# Reading a nanobody interface with a bacterial HNH protein

The target is a bacterial HNH domain-containing protein. Its binding site is mostly helical, with strands and loops contributing, and mixes aromatic, small polar and charged side chains.

Target sequence: MSGTCELCGRERELTFHHLIPRTTHRNKWFKKNFTRDELNRGLDLCRDCHSAIHTFIPNEKHLGRDFNTREKLLEHPELARFVEWVAHRGGKQRYRMRGGAPRR

Starting nanobody: EVQLVESGGGLVQPGRSLTLSCAASGFTVSDYPMGWYRQAPGKQRELVAAIFDDFIFYADSVKGRFTISRDNAKNSIYLQMNSLRPEDTALYYCAATDWVGNDLKTYWGQGTQVTVSS

The predicted pose of the binder on its target:
């Protein structure tokens, strides 16, 4: 589904990012510290921003514990720099519908 | 099936250089975000360098000494490590993110050891 990426603001095909990654939902600490509704919250992000979160914050427990809101994600200096870069980038998009060559 | 194979690690003296290689199969390296990570004993795995299309990132601790690059013909990425220091000692991993439907999956190599010691 297309829409506005909740990090970079571009109009793109969106993917859902669990702010507290699903892989942590059975962990005792997360179950004790968050309600079911909180565990299921997320952002609709373009693939670039979604991938960048996991590239810069690869430890999913760290991600879910320390970066579990949109605001906390944007406090991460490297992720914030990436989001700014991608938001002002002209033209190019990672999915195939916008490649330089005709669709293959 | 996606596979990442790192090579090029070893034991070197401080100040020397190494080049790490990551050969990818099952996907095209230019289509996906990739990075080099490292993990020293007792420490968390940390991002060293990443490459997203034409965006390149380096951790502050390696900036100016390490260079990430991509060779599309060999379907590989590299990490050129110059002026190596004892604190660079770690197991180095190549990683890529790939989309399986609407699910993001991170693929990791097995790692290659870099040891910088007198």
């Amino acid at each position: 589904m297309s829409g506005t990426c909740e990090l970079c603001g571009r109009e793109r095909e969106l993917t859902f990012h669990h702010l507290i990654p699903r892989t942590t939902h059975r962990n005792k600490w997360f179950k004790k510290n968050f309600t079911r509704d909180e565990l299921n919250r997320g952002l609709d992000l373009c693939r670039d921003c979604h991938s960048a979160i996991h590239t810069f914050i690869p430890n999913e427990k760290h991600l879910g514990r320390d970066f579990n809101t949109r605001e906390k994600l944007l406090e991460h200096p490297e992720l914030a720099r990436f989001v700014e870069w991608v938001a002002h980038r002209g033209g190019k998009q990672r999915y195939r519908m916008r490649g330089g060559a005709p669709r293959r | 099936e996606v596979q990442l194979v790192e090579s090029g690690g070893g034991l070197v003296q401080p100040g020397r250089s190494l080049t790490l290689s990551c050969a990818a199969s099952g996907f095209t390296v230019s289509d996906y975000p990739m990075g080099w990570y490292r993990q020293a004993p007792g420490k968390q795995r940390e991002l060293v360098a990443a490459i997203f299309d034409d965006f390149i990132f380096y951790a502050d601790s390696v900036k100016g000494r390490f260079t990430i690059s991509r060779d599309n013909a060999k379907n590989s990425i590299y990490l050129q490590m110059n002026s190596l220091r004892p604190e660079d000692t770690a197991l180095y991993y190549c990683a890529a993110t790939d989309w399986v439907g609407n699910d993001l999956k991170t693929y990791w190599g097995q790692g290659t050891q870099v040891t910088v010691s007198s």

Every structure and effect here comes from a computed assessment of the interface, not from measurement. Residues are numbered sequentially along each chain, without an antibody scheme.

The nanobody meets the target through its binding loops, CDR1 to CDR3, and its framework. Each round makes one replacement in the incumbent, the best design so far.

## Glycine 101 to aspartate

Does changing glycine 101 to aspartate leave binding increased, decreased or unchanged? It is predicted to be about unchanged.

In CDR3, the backbone of Gly101 hydrogen-bonds to target Arg47. Aspartate finds no lasting partner and the nanobody shifts, which suggests that this bond is dispensable. The starting design remains the incumbent.

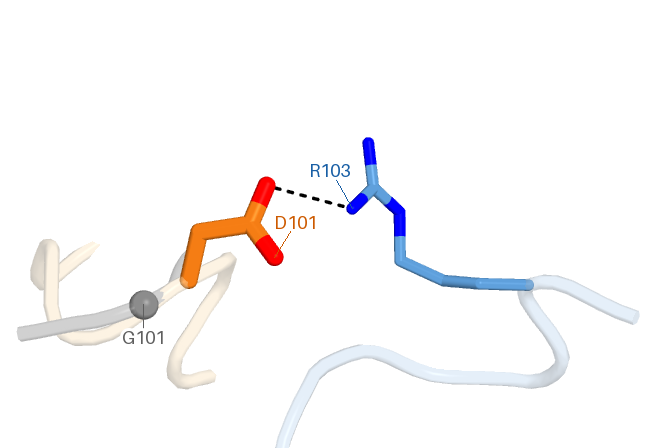
Glycine 101 (gray) to aspartate (orange), with target Arg103 in blue. These views use one predicted model apiece and draw its polar contacts as dashes; a bond that most other predictions lack is treated as absent in the text.

## Proline 33 to isoleucine

Is proline 33 to isoleucine good or bad for binding? Good, the prediction says.

Pro33, in CDR1, only grazes target Ser51 and Thr55. Isoleucine rests against both and reaches target Ala52 and Phe82. This fuller hydrophobic fit probably outweighs the loss of the Gly101 bond to target Arg47. Ile33 joins the incumbent.

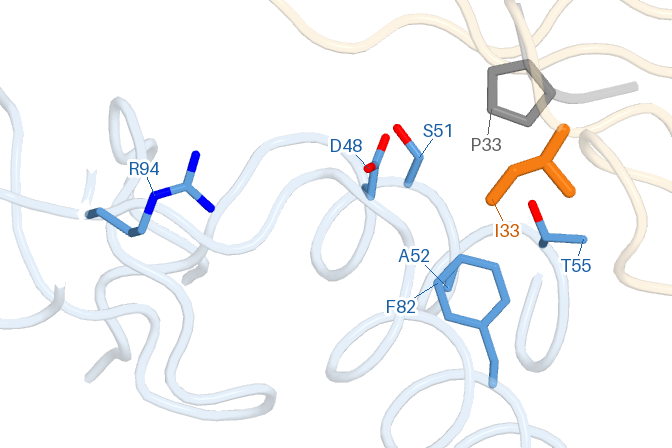
Proline 33 to isoleucine, with target Ser51, Ala52, Thr55 and Phe82.

## Phenylalanine 52 to tryptophan

What happens if we change phenylalanine 52 to tryptophan? Predicted binding gets weaker.

Phe52, in CDR2, nestles among target Asp48, Phe82, Trp85 and Arg89. Tryptophan keeps only Phe82, the pose moves, and binder Ile33 loses target Ala52 and Phe82. New polar contacts from CDR3 do not make up the difference. The larger ring seems to fit poorly, and Phe52 stays.

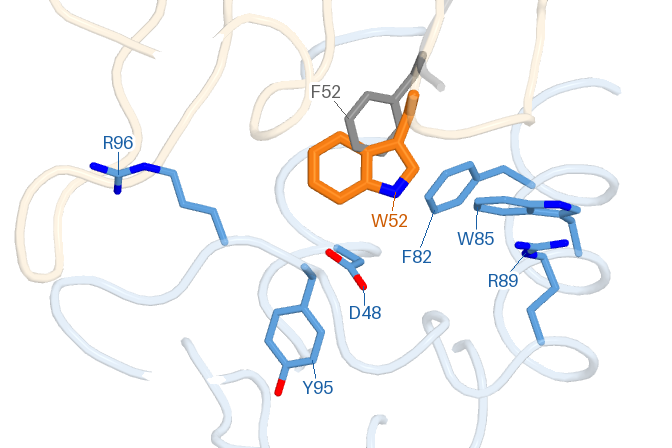
Phenylalanine 52 to tryptophan, with target Asp48, Phe82, Trp85 and Arg89.

## Alanine 50 to leucine

How would you classify binding after alanine 50 to leucine: increased, decreased or unchanged? Decreased, as computed.

Ala50, in CDR2, lightly brushes target Thr55, whereas leucine presses against target Thr55 and Phe56. The added contact alone does not explain the decline, though leucine may crowd a space suited to a methyl group. The incumbent keeps alanine.

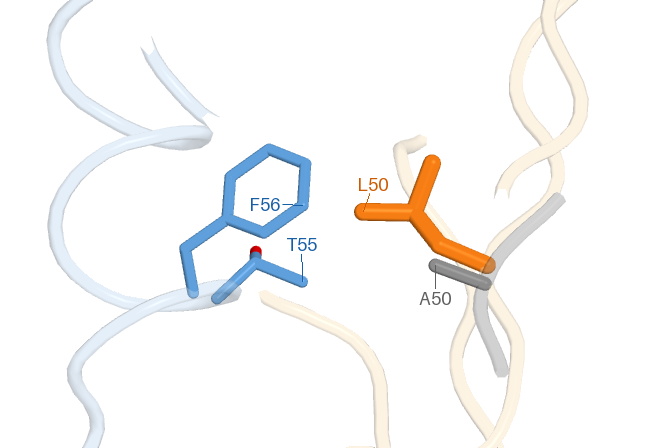
Alanine 50 to leucine, with target Thr55 and Phe56.

## Aspartate 31 to glycine

Good or bad for binding: aspartate 31 to glycine? Neither, by prediction.

In the incumbent, Asp31 of CDR1 has no consistent partner, so removing its charge presumably costs little. Glycine just skims target Arg96, while the pose shifts and binder Phe52 leaves target Arg89. The replacement is not carried forward.

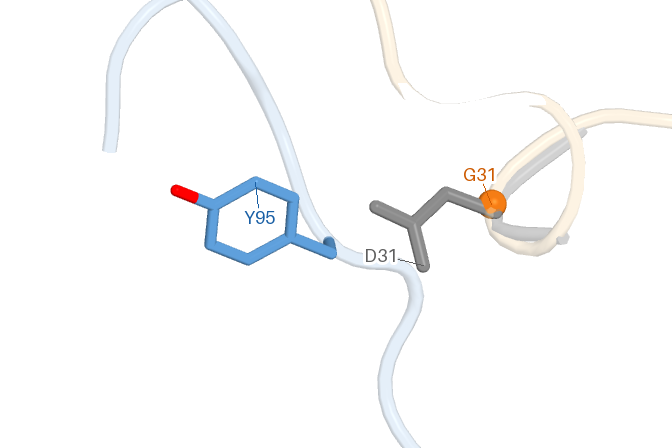
Aspartate 31 to glycine, with target Tyr95 and the old binder laid onto the new pose.

## Isoleucine 33 to valine

What becomes of binding with isoleucine 33 to valine? It is predicted to get much weaker.

Valine is only one carbon shorter, yet it keeps just target Thr55, giving up Ser51, Ala52 and Phe82. The nanobody also moves, and its Phe52 parts from target Arg89. Hydrophobic character apparently needs enough reach at this CDR1 position, and Ile33 stays.

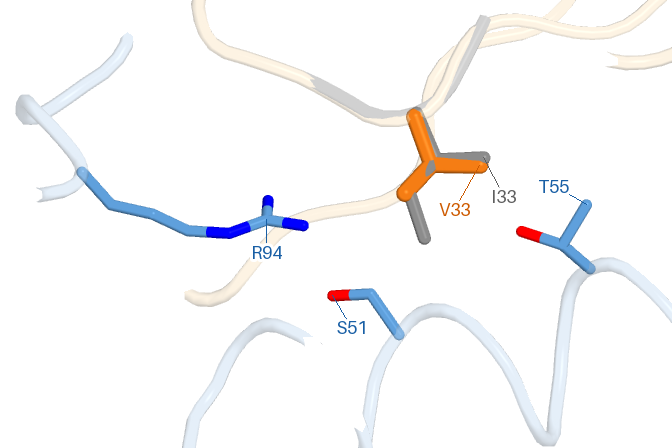
Isoleucine 33 to valine, with target Ser51, Thr55 and Arg94 and the old binder laid onto the new pose.

## Isoleucine 33 to histidine

Does isoleucine 33 to histidine increase binding, decrease it or leave it alone? Modelled binding decreases.

Histidine still reaches target Ser51, Ala52 and Phe82 and adds a hydrogen bond to the backbone of target Asp48, but it loses Thr55. A flat, polar ring probably matches this patch less well than isoleucine's branched hydrocarbon. The incumbent stands.

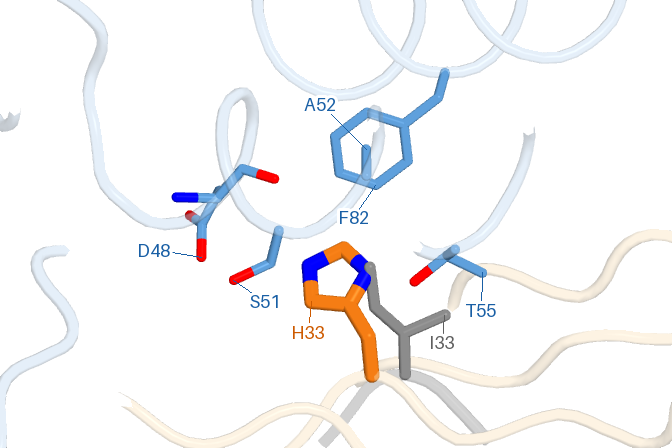
Isoleucine 33 to histidine, with target Asp48, Ser51, Ala52, Thr55 and Phe82.

## Aspartate 53 to isoleucine

Would aspartate 53 to isoleucine be good or bad for binding? Neither, as far as the prediction can tell.

Asp53, in CDR2, lies against target Trp85 and forms a salt bridge with target Arg89. Isoleucine keeps the ring contact but cannot pair with a charge. The binder's neighbouring Asp54 takes over the bridge, which may cushion the loss. Asp53 is retained.

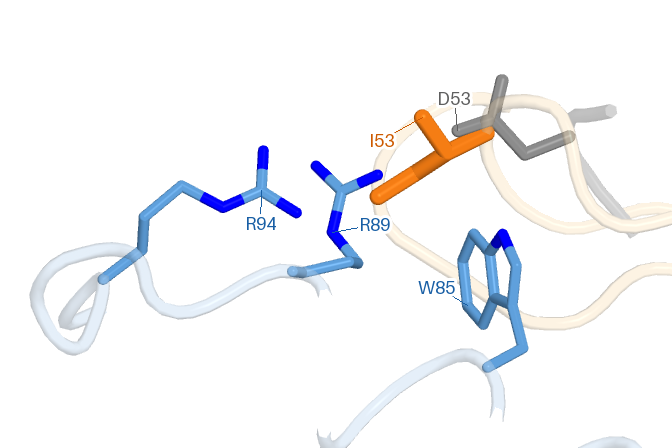
Aspartate 53 to isoleucine, with target Trp85, Arg89 and Arg94.

## Aspartate 53 to arginine

What happens if we go with aspartate 53 to arginine? Very little: predicted binding is roughly unchanged.

Reversing the charge removes the bridge to target Arg89, and in the shifted pose arginine hardly meets target Trp85. The contacts do not explain this tolerance, but the bridge appears inessential. The incumbent keeps aspartate.

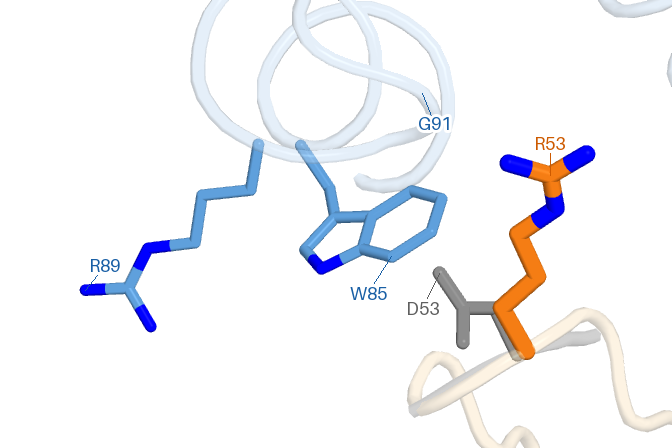
Aspartate 53 to arginine, with target Trp85, Arg89 and Gly91.

## Alanine 50 to asparagine

Is binding increased, decreased or unchanged by alanine 50 to asparagine? It is predicted to be greatly decreased.

Alanine sits just within reach of target Thr55. The asparagine variant cannot be placed reliably on the target, so its contacts are unknown. With leucine also faring poorly, limited room at this CDR2 position is a reasonable guess. Ala50 stays.

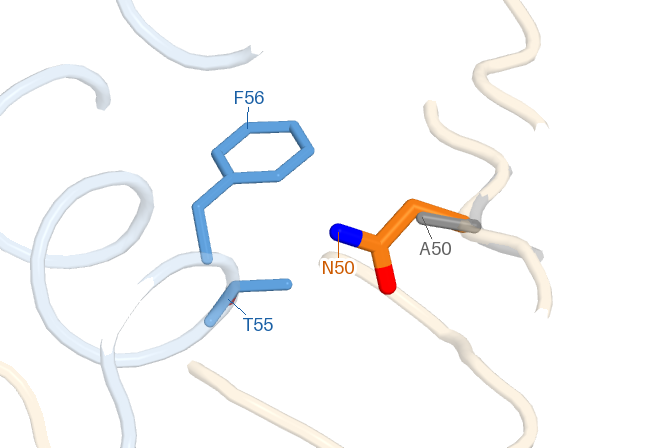
Alanine 50 to asparagine, with target Thr55 and Phe56 and the variant laid onto the earlier design's pose.

## Tryptophan 99 to threonine

Is tryptophan 99 to threonine good or bad for binding? Good, in the computed comparison.

Trp99, in CDR3, leans on target Thr15 and Arg47. Threonine keeps only Arg47, while binder Asn102 gains contact with target Phe16 and binder Phe52 loses target Arg89. Removing the bulky ring may let the loop settle more comfortably. Thr99 enters the incumbent alongside Ile33.

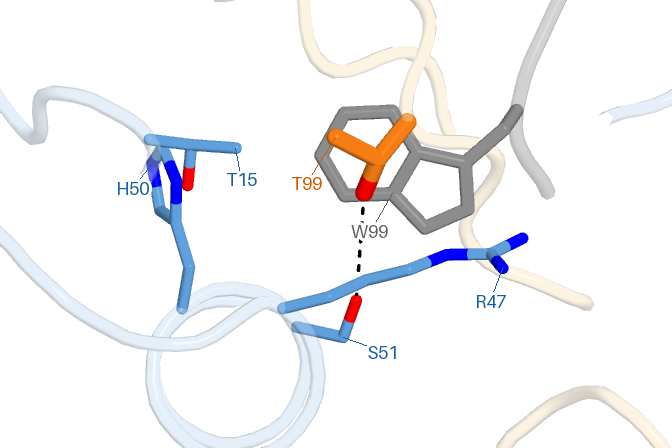
Tryptophan 99 to threonine, with target Thr15, Arg47, His50 and Ser51.

## Leucine 104 to alanine

What does leucine 104 to alanine do to binding? It is predicted to improve it.

Leu104, in CDR3, touches target His50 and His54, and alanine retains only His54. The pose adjusts, and the backbone of binder Thr97 gains a hydrogen bond to target Ser51. The smaller side chain plausibly lets the loop approach this helix. Ala104 is carried forward.

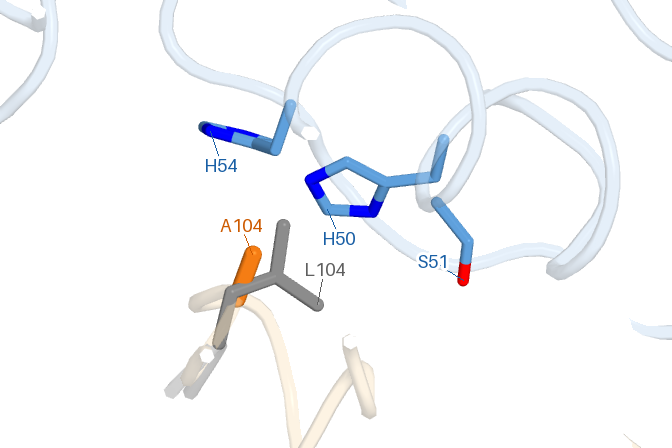
Leucine 104 to alanine, with target His50, Ser51 and His54.

## Asparagine 102 to leucine

Would you expect asparagine 102 to leucine to raise binding, lower it or leave it level? Computed binding stays about level.

Asn102, in CDR3, rests on target Phe16 and hydrogen-bonds to its backbone. Leucine's side chain cannot make that bond and merely grazes target Arg22. As the pose moves, binder Asp103 settles against Arg22 and binder Trp108 against target Pro58, perhaps compensating. Asn102 stays.

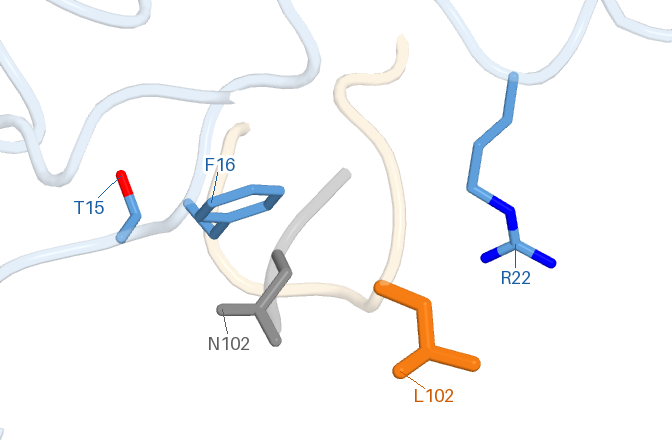
Asparagine 102 to leucine, with target Thr15, Phe16 and Arg22.

## Tyrosine 32 to lysine

Good or bad for binding: tyrosine 32 to lysine? It is expected to be neither.

Neither side chain holds a stable target contact from this CDR1 position. In the altered pose, hydrogen bonding to target Ser51 passes from binder Thr97 to Thr99, and binder Asp103 loses its salt bridge with target Arg22. These exchanges seem to balance, and the incumbent stands.

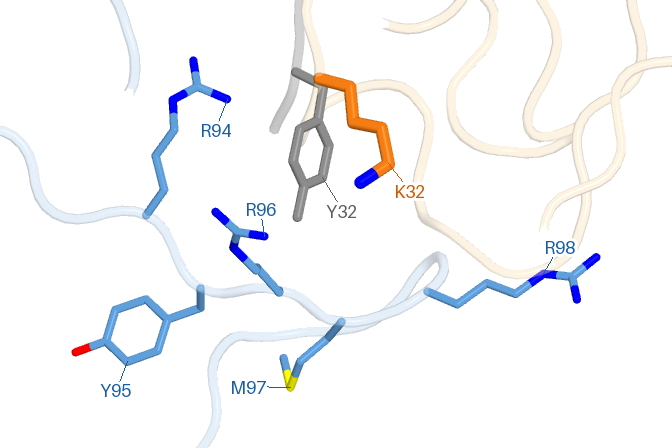
Tyrosine 32 to lysine, with the target stretch from Arg94 to Arg98.

## Phenylalanine 27 to glutamate

What happens to binding with phenylalanine 27 to glutamate? Nothing much, according to the prediction.

This CDR1 position has no persistent partner before or after. The nanobody shifts, and its Asp98 gains a salt bridge with target Arg47 as its Asp103 loses the one with target Arg22. Binder Thr99 again takes over bonding to target Ser51, and framework Leu47 leaves target Thr55. The trade looks even, and Phe27 is kept.

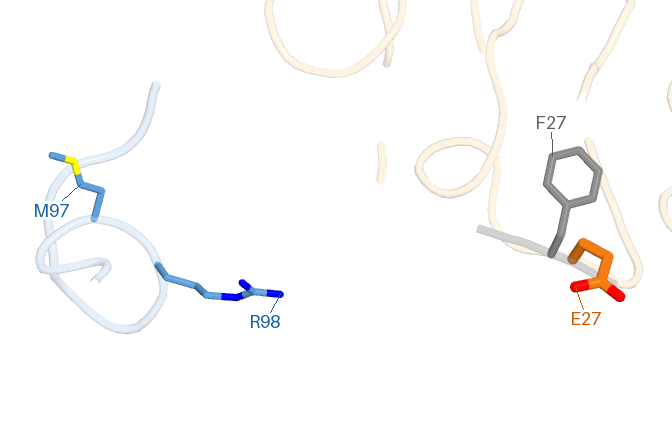
Phenylalanine 27 to glutamate, with target Met97 and Arg98.

## Threonine 99 to asparagine

Does threonine 99 to asparagine leave binding increased, decreased or unchanged? Decreased, in the prediction.

In the incumbent's CDR3, Thr99 now lies against target His50. Asparagine keeps that contact and hydrogen-bonds to target His50, Ser51 and the backbone of Arg47. These gains do not explain the decline, although stripping water from an amide may cost more than the bonds repay. Thr99 stays.

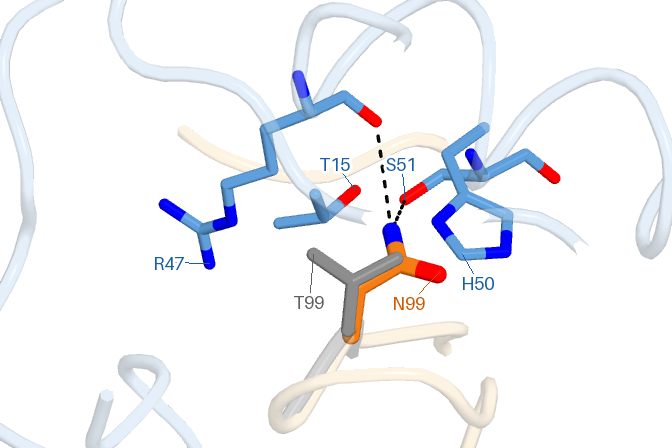
Threonine 99 to asparagine, with target Thr15, Arg47, His50 and Ser51.

## What this target wants from a binder

The best design combines proline 33 to isoleucine, tryptophan 99 to threonine and leucine 104 to alanine. It is predicted to bind far better than the start, with a confidently modelled interface.

Final nanobody: EVQLVESGGGLVQPGRSLTLSCAASGFTVSDYIMGWYRQAPGKQRELVAAIFDDFIFYADSVKGRFTISRDNAKNSIYLQMNSLRPEDTALYYCAATDTVGNDAKTYWGQGTQVTVSS

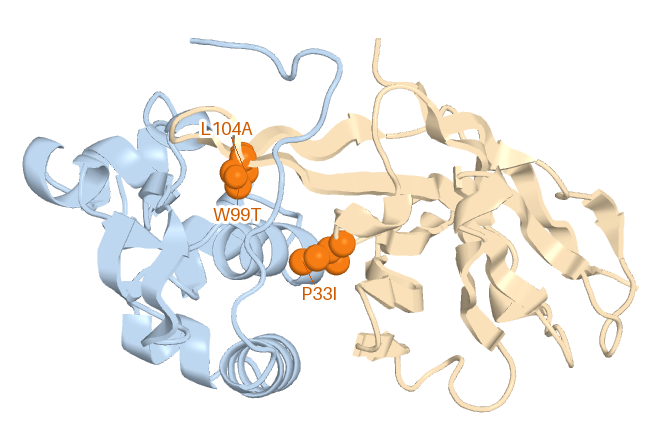
The whole final complex, with the target pale blue, the binder pale orange and the side chains that differ from the start as orange spheres.

The predictions favor a hydrophobic centre around target Phe82, with isoleucine at binder position 33 and phenylalanine at 52. Binder Phe55 and Phe57 extend this surface over target Phe56, while framework Tyr37 and Leu47 hold target Thr55, although these supporting positions go untested.

They also favor small side chains nearby: alanine at binder positions 50 and 104, and threonine at 99, which leaves CDR3 lying along target His50, Ser51 and His54. Binder positions 27, 31, 32, 53, 101 and 102 tolerate the replacements tried, even when a salt bridge or hydrogen bond disappears.

The predictions argue against shortening the binder's Ile33 or making it polar, enlarging Ala50 or Phe52, and placing tryptophan or asparagine at 99. On this surface, they reward a side chain that fits its space more reliably than one that simply adds contacts.